# Side-chain replacements in a nanobody directed at Hha

The target was the hemolysin expression-modulating protein Hha from Gammaproteobacteria.

Target sequence: MQHKNKIEWLLQFRRYSTKETVEKMAERIAERLDGNEYLYFQSAVDHRLAELTMNRLYDKIPAKVWHYVK

Starting nanobody, numbered sequentially along the chain: QVQLQESGGGLVQPGGSLRLSCAASGFTLSKYHVYWVRQAPEKGLEWVSTIFPGGDNPYYKDSVKGRFTVSRDNAKNTLYLQMNSLKPEDAAQYYCAALSEDDDIEPAYRGQGTQVTVSS

Folding the sequences together gives this model.
């Protein structure tokens, strides 16, 4: 199986429209990941949570946005 | 030399408390996404908490909310995980990991872990 990079994970998580769904799916997927793929995956989850918080898509999350992610 | 070093694990009774430390050297921890993750024997990785860059806003797995608290001491470049009301299901090897937001190519950092055992 080929490993996904951050962008591939982000595109997958962009299919989910709520933080709750993102969190549930991330928990299930994380069980199957190891090494560096886990870290790329977690970065994409964080990115998607920020997008859902601000209700917009970003190529790069502005530093100030992280203060609003709850 | 760049590293993360976890410490503070040990043996504790159910209901007890333990504080884990994640000390960073060679980079500024507050500029990174920092995660606590754990792994029990023969189990997959389980996310526990995240603290976002520059944020004082930790994010927790539902099952640990109210029992675990993340804090950061920027002067010591160290992250802490205060674990209260420990349960047998919390027993695991605990790792901290850090990932830079500013550069996707920069290496992610992680420690070797510290063991938490909960038994009566």
């Amino acid at each position: 199986m080929q490993h996904k990079n951050k962008i591939e994970w982000l595109l997958q998580f962009r299919r989910y429209s709520t933080k709750e769904t993102v969190e549930k799916m991330a928990e299930r997927i994380a069980e199957r990941l190891d090494g560096n793929e886990y870290l790329y995956f977690q970065s994409a989850v964080d990115h998607r949570l920020a997008e859902l918080t601000m209700n917009r898509l970003y190529d790069k999350i502005p530093a100030k946005v992280w203060h609003y992610v709850k | 030399q760049v590293q993360l070093q976890e410490s503070g694990g040990g043996l504790v009774q159910p209901g007890g408390s333990l504080r884990l430390s994640c000390a960073a050297s060679g980079f500024t921890l507050s500029k990174y996404h920092v995660y606590w993750v754990r792994q029990a024997p023969e189990k997959g990785l389980e996310w526990v908490s995240t603290i976002f860059p520059g944020g004082d806003n930790p994010y927790y797995k539902d099952s640990v909310k109210g029992r675990f608290t993340v804090s950061r001491d920027n002067a010591k470049n160290t992250l802490y995980l205060q674990m209260n009301s420990l349960k047998p299901e919390d027993a695991a090897q605990y790792y901290c990991a850090a990932l830079s937001e500013d550069d996707d190519i920069e290496p992610a950092y992680r420690g070797q872990g510290t063991q938490v055992t909960v038994s009566s």

All structures and binding outcomes were computed, and none was measured.

## 1. Candidate L99I

In the L99I variant, the binder's predicted hold on the target was stronger. Leu99, in CDR3, had rested against target Ser43. Isoleucine kept that contact and also reached target Leu39 and Tyr40, suggesting that branching nearer the backbone suited this helical surface. The candidate became the baseline.

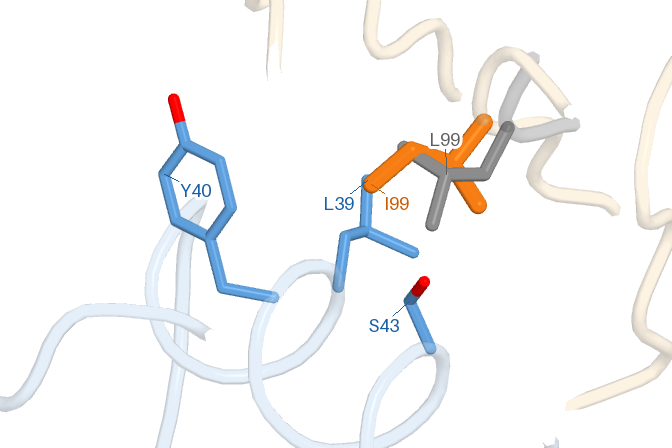
L99I beside target Leu39, Tyr40 and Ser43, with the old side chain gray, the new one orange and target residues blue. Dashes in these pictures mark polar contacts in a single prediction; some don't hold up in repeat predictions, and the text doesn't count them.

## 2. Candidate E101D

The predicted consequence of E101D for complex formation was a gain. Glu101 in CDR3 had only grazed target Ile61 and Trp66, whereas aspartate formed a hydrogen bond to Trp66. With the charge unchanged, the shorter side chain probably positioned its carboxylate better. The replacement joined L99I in the baseline.

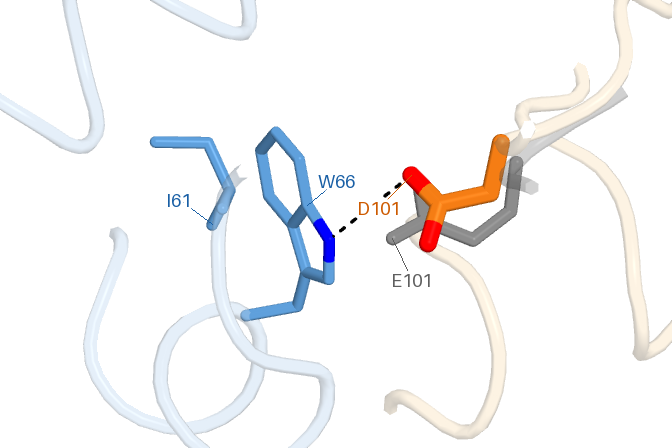
E101D with target Ile61 and Trp66.

## 3. Candidate Y35S

Y35S was modelled as a severe impairment. Tyr35 in CDR1 had lain against target Leu39, Gln42 and Asp46 and hydrogen-bonded to Asp46. Serine merely brushed Gln42, its hydroxyl apparently too close to the backbone to substitute. Binder Ala97 and Ile99 also lost their packing against target Leu39, and new contacts, including a salt bridge from Asp101 to target Lys6, did not compensate.

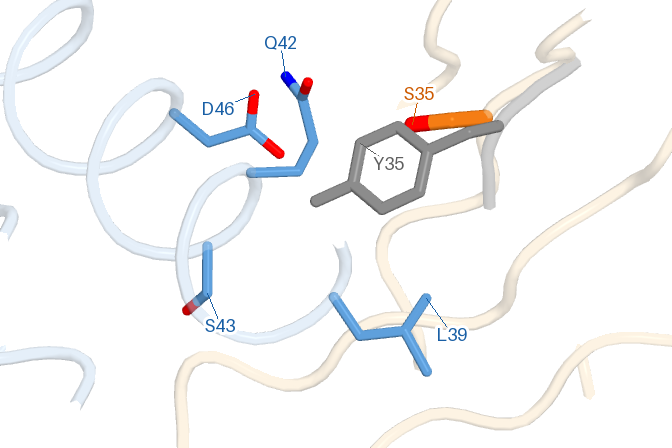
Y35S with target Leu39, Gln42, Ser43 and Asp46.

## 4. Candidate H33P

Carrying H33P, the modelled complex appeared far less stable than the baseline. His33 in CDR1 had hydrogen-bonded to target Asp46 while packing against it and Trp66. Proline offers neither a hydrogen-bond donor nor an aromatic ring, a plausible cause, although the candidate could not be placed reliably on the target.

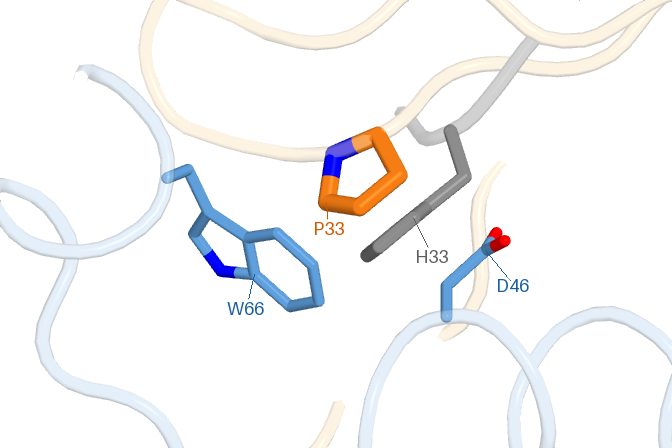
H33P with target Asp46 and Trp66.

## 5. Candidate A98V and A108R

With A98V and A108R together, the binder's predicted hold was much weaker. Both CDR3 alanines had bordered target Leu39, Ala108 closely and Ala98 marginally. No dependable binding geometry emerged. Bulk or charge may have been unwelcome beside the leucine, but the effects of the two replacements could not be separated.

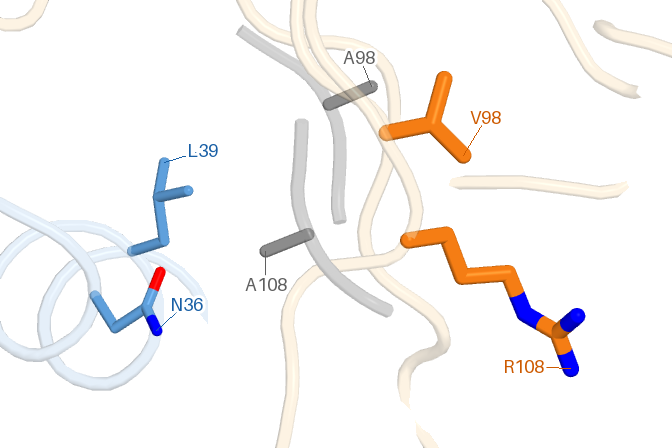
A98V and A108R with target Asn36 and Leu39.

## 6. Candidate H33F and D104W

For H33F with D104W, the computed consequence was a large loss in complex formation. Phenylalanine could not reproduce the His33 hydrogen bond to target Asp46. Asp104 in CDR3 had packed against target Lys6 and hydrogen-bonded to its backbone, while its own backbone bonded to target Tyr40. The new arrangement was uncertain, and neither replacement could be blamed alone.

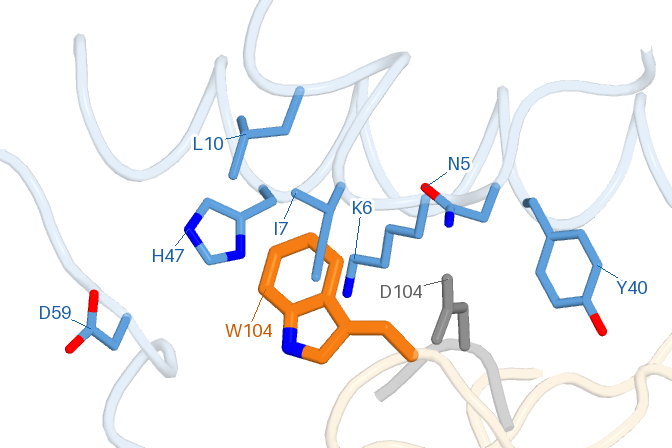
D104W amid target residues including Lys6, Ile7, Leu10 and Tyr40.

## 7. Candidate D104P and E106D

D104P with E106D was predicted to make little difference. Within CDR3, Pro104 made no lasting target contact, but position 106, previously just skimming target Tyr40, took over the backbone hydrogen bond to it. The bond from Asp101 to target Trp66 also disappeared, suggesting that this loop's polar contacts were adaptable. The baseline was retained.

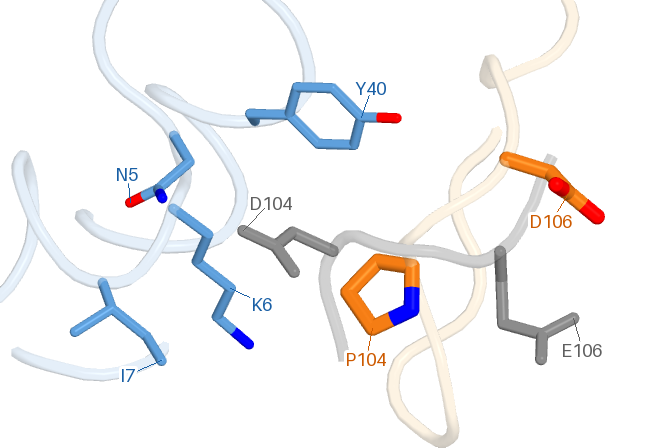
D104P and E106D with target Asn5, Lys6, Ile7 and Tyr40.

## 8. Candidate H33V

Carrying H33V, the computed complex appeared much less stable than the baseline and had no well-defined geometry. Valine, short and nonpolar, presumably could replace neither the histidine's hydrogen bond to target Asp46 nor its ring contact with target Trp66.

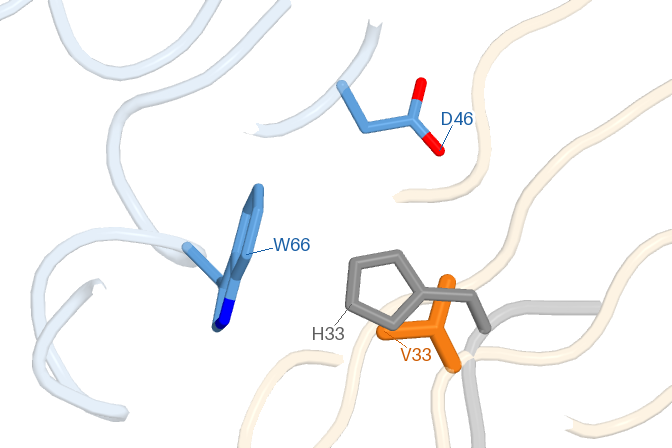
H33V with target Asp46 and Trp66.

## 9. Candidate Y35M

In the Y35M variant, the expected hold on Hha was far weaker, and no trustworthy contacts could be assigned. Methionine preserved hydrophobic character but lacked the ring and hydroxyl with which tyrosine had met target Leu39, Gln42 and Asp46. Nonpolar bulk alone seemed insufficient.

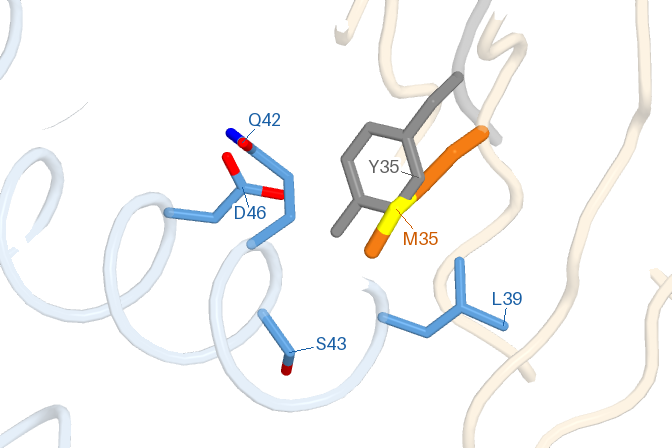
Y35M with target Leu39, Gln42, Ser43 and Asp46.

## 10. Candidate F52Y and D101S

F52Y and D101S together brought a large predicted loss in complex formation. In CDR2, Tyr52 covered target Asp46, Trp66 and Val69 as phenylalanine had, while Ser101 gave up the hydrogen bond to Trp66. Binder Tyr35 also lost its packing with target Leu39, as did Ile99 with target Tyr40. The added hydroxyl, the missing carboxylate or both could have been responsible.

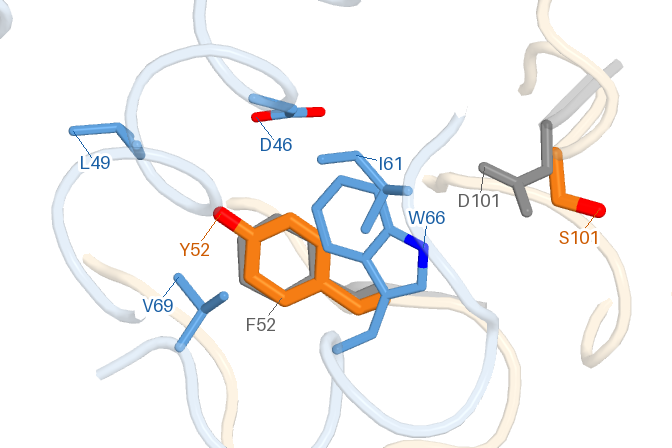
F52Y and D101S with target Asp46, Leu49, Ile61, Trp66 and Val69.

## 11. Candidate H33N and D104Y

H33N with D104Y was computed to be a major impairment, leaving the binder's placement unresolved. Asparagine can donate hydrogen bonds but lacks the ring that had met target Trp66, and Tyr104 removed the carboxylate beside target Lys6. Earlier candidates made the loss of His33 a likely cause, although this pair did not isolate it.

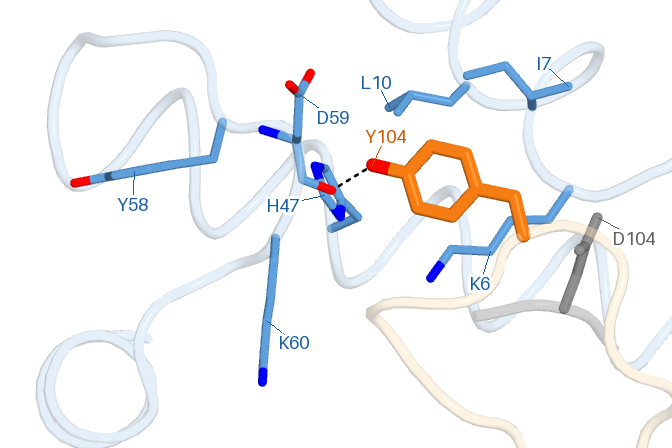
D104Y amid target residues including Lys6, His47, Tyr58 and Lys60.

## 12. Candidate A98Y

Carrying A98Y, the predicted complex appeared far less stable than the baseline, with no reliable orientation. Ala98 had scarcely reached target Leu39, so its contacts did not explain the result. A large ring may have disturbed the base of CDR3.

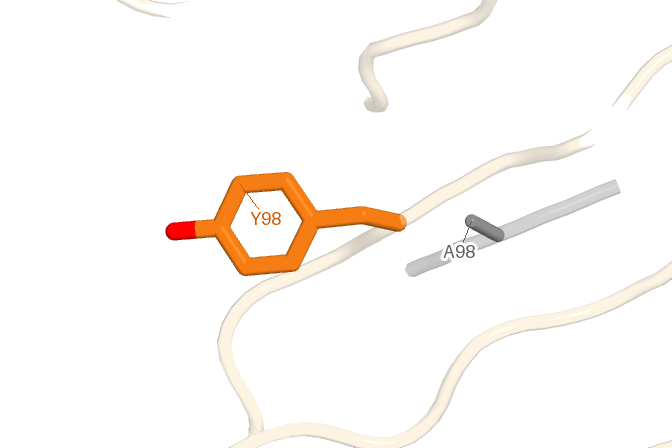
A98Y, with no target residue near enough to be drawn.

## 13. Candidate G55Y

In the G55Y variant, the predicted hold was essentially unchanged. Gly55 in CDR2 had made only glancing contact with target His67, whereas tyrosine lay against target Lys64, Trp66 and His67. The extra packing brought no evident benefit, for reasons the contacts did not reveal, and glycine was kept.

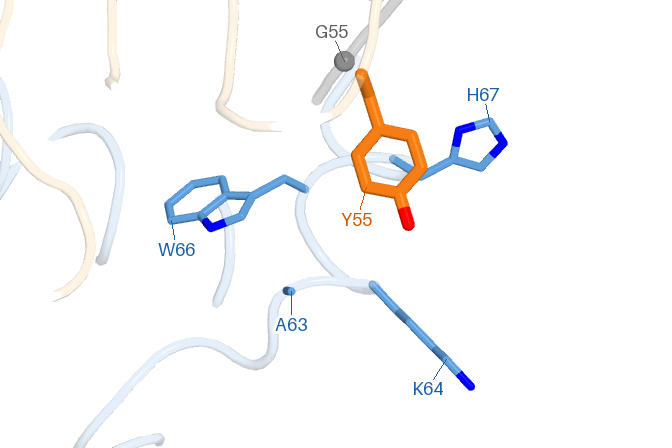
G55Y with target Ala63, Lys64, Trp66 and His67.

## 14. Candidate Y35Q

Y35Q amounted to a severe predicted impairment. Glutamine still met target Gln42 but abandoned Leu39 and Asp46. Packing was also lost between Ala97 and target Leu39, and between Ile99 and target Tyr40. As with serine, removing the tyrosine ring seemed to loosen neighboring CDR3 contacts.

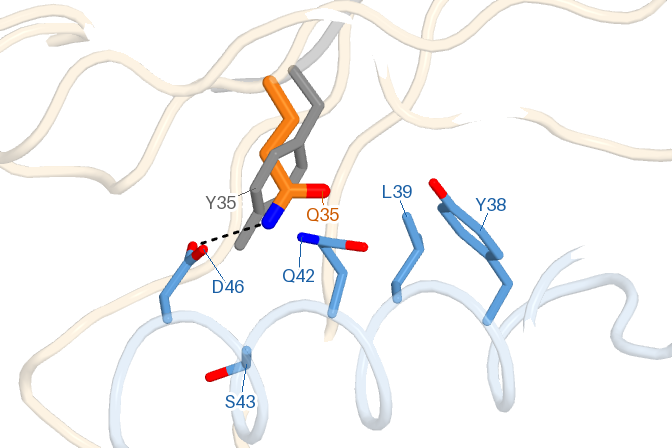
Y35Q with target Tyr38, Leu39, Gln42, Ser43 and Asp46.

## 15. Candidate D56G and Y59L

The modelled consequence of D56G with Y59L was a gain in complex formation. In CDR2, position 56 had no persistent target contact before or after. Tyr59 had hydrogen-bonded to target Glu23 and packed against it, Leu49 and Lys70, whereas leucine retained only Lys70. The contacts therefore did not explain the gain, and neither replacement could be credited alone. Both entered the baseline.

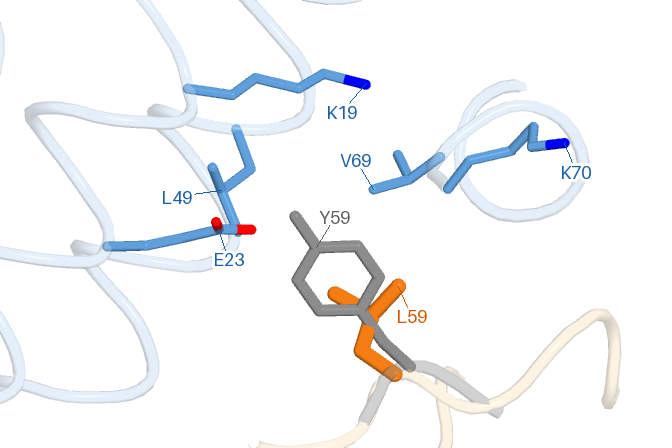
Y59L with target Lys19, Glu23, Leu49, Val69 and Lys70.

## 16. Candidate Y35D

Carrying Y35D, the modelled complex appeared far less stable than the new baseline, and its geometry was indeterminate. Aspartate removed the ring that had met target Leu39, Gln42 and Asp46, the likely problem in every replacement here. Repulsion from Asp46 may have added to the cost.

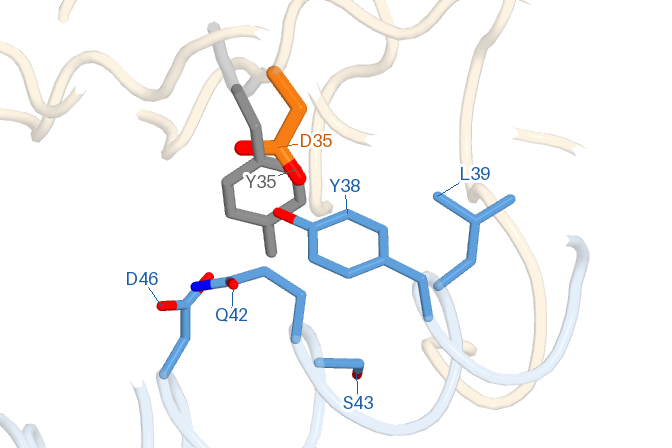
Y35D with target Tyr38, Leu39, Gln42, Ser43 and Asp46.

## The final design and what the predictions favored

The best design carried L99I, E101D, D56G and Y59L. It was predicted to bind far better than the starting nanobody, through a confidently modelled interface.

Final sequence: QVQLQESGGGLVQPGGSLRLSCAASGFTLSKYHVYWVRQAPEKGLEWVSTIFPGGGNPLYKDSVKGRFTVSRDNAKNTLYLQMNSLKPEDAAQYYCAAISDDDDIEPAYRGQGTQVTVSS

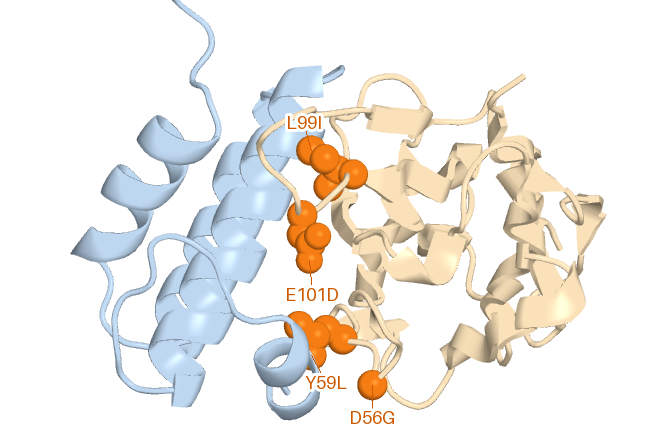
The final complex, with Hha pale blue, the binder pale orange and side chains differing from the start as orange spheres.

The predictions favored histidine at binder position 33 and tyrosine at 35, rings that combined packing with hydrogen bonds to target Asp46. Around them, binder Phe52 and Pro53 covered target Trp66, while Ile99 and the small Ala97 and Ala108 fitted against target Leu39. In the framework, Val37 and Leu45 met target Tyr38 and Lys61 paired with target Glu27, though these positions were never varied.

Aspartate was preferred to glutamate at binder position 101, although its hydrogen bond was not evident in the final model, where Asp103 formed a salt bridge with target Lys6. Gly56 and Leu59 were favored as a pair, and added bulk at position 55 was neutral. The predictions argued against every tested replacement of His33 or Tyr35, a large side chain at position 98, and the combinations A98V with A108R and F52Y with D101S.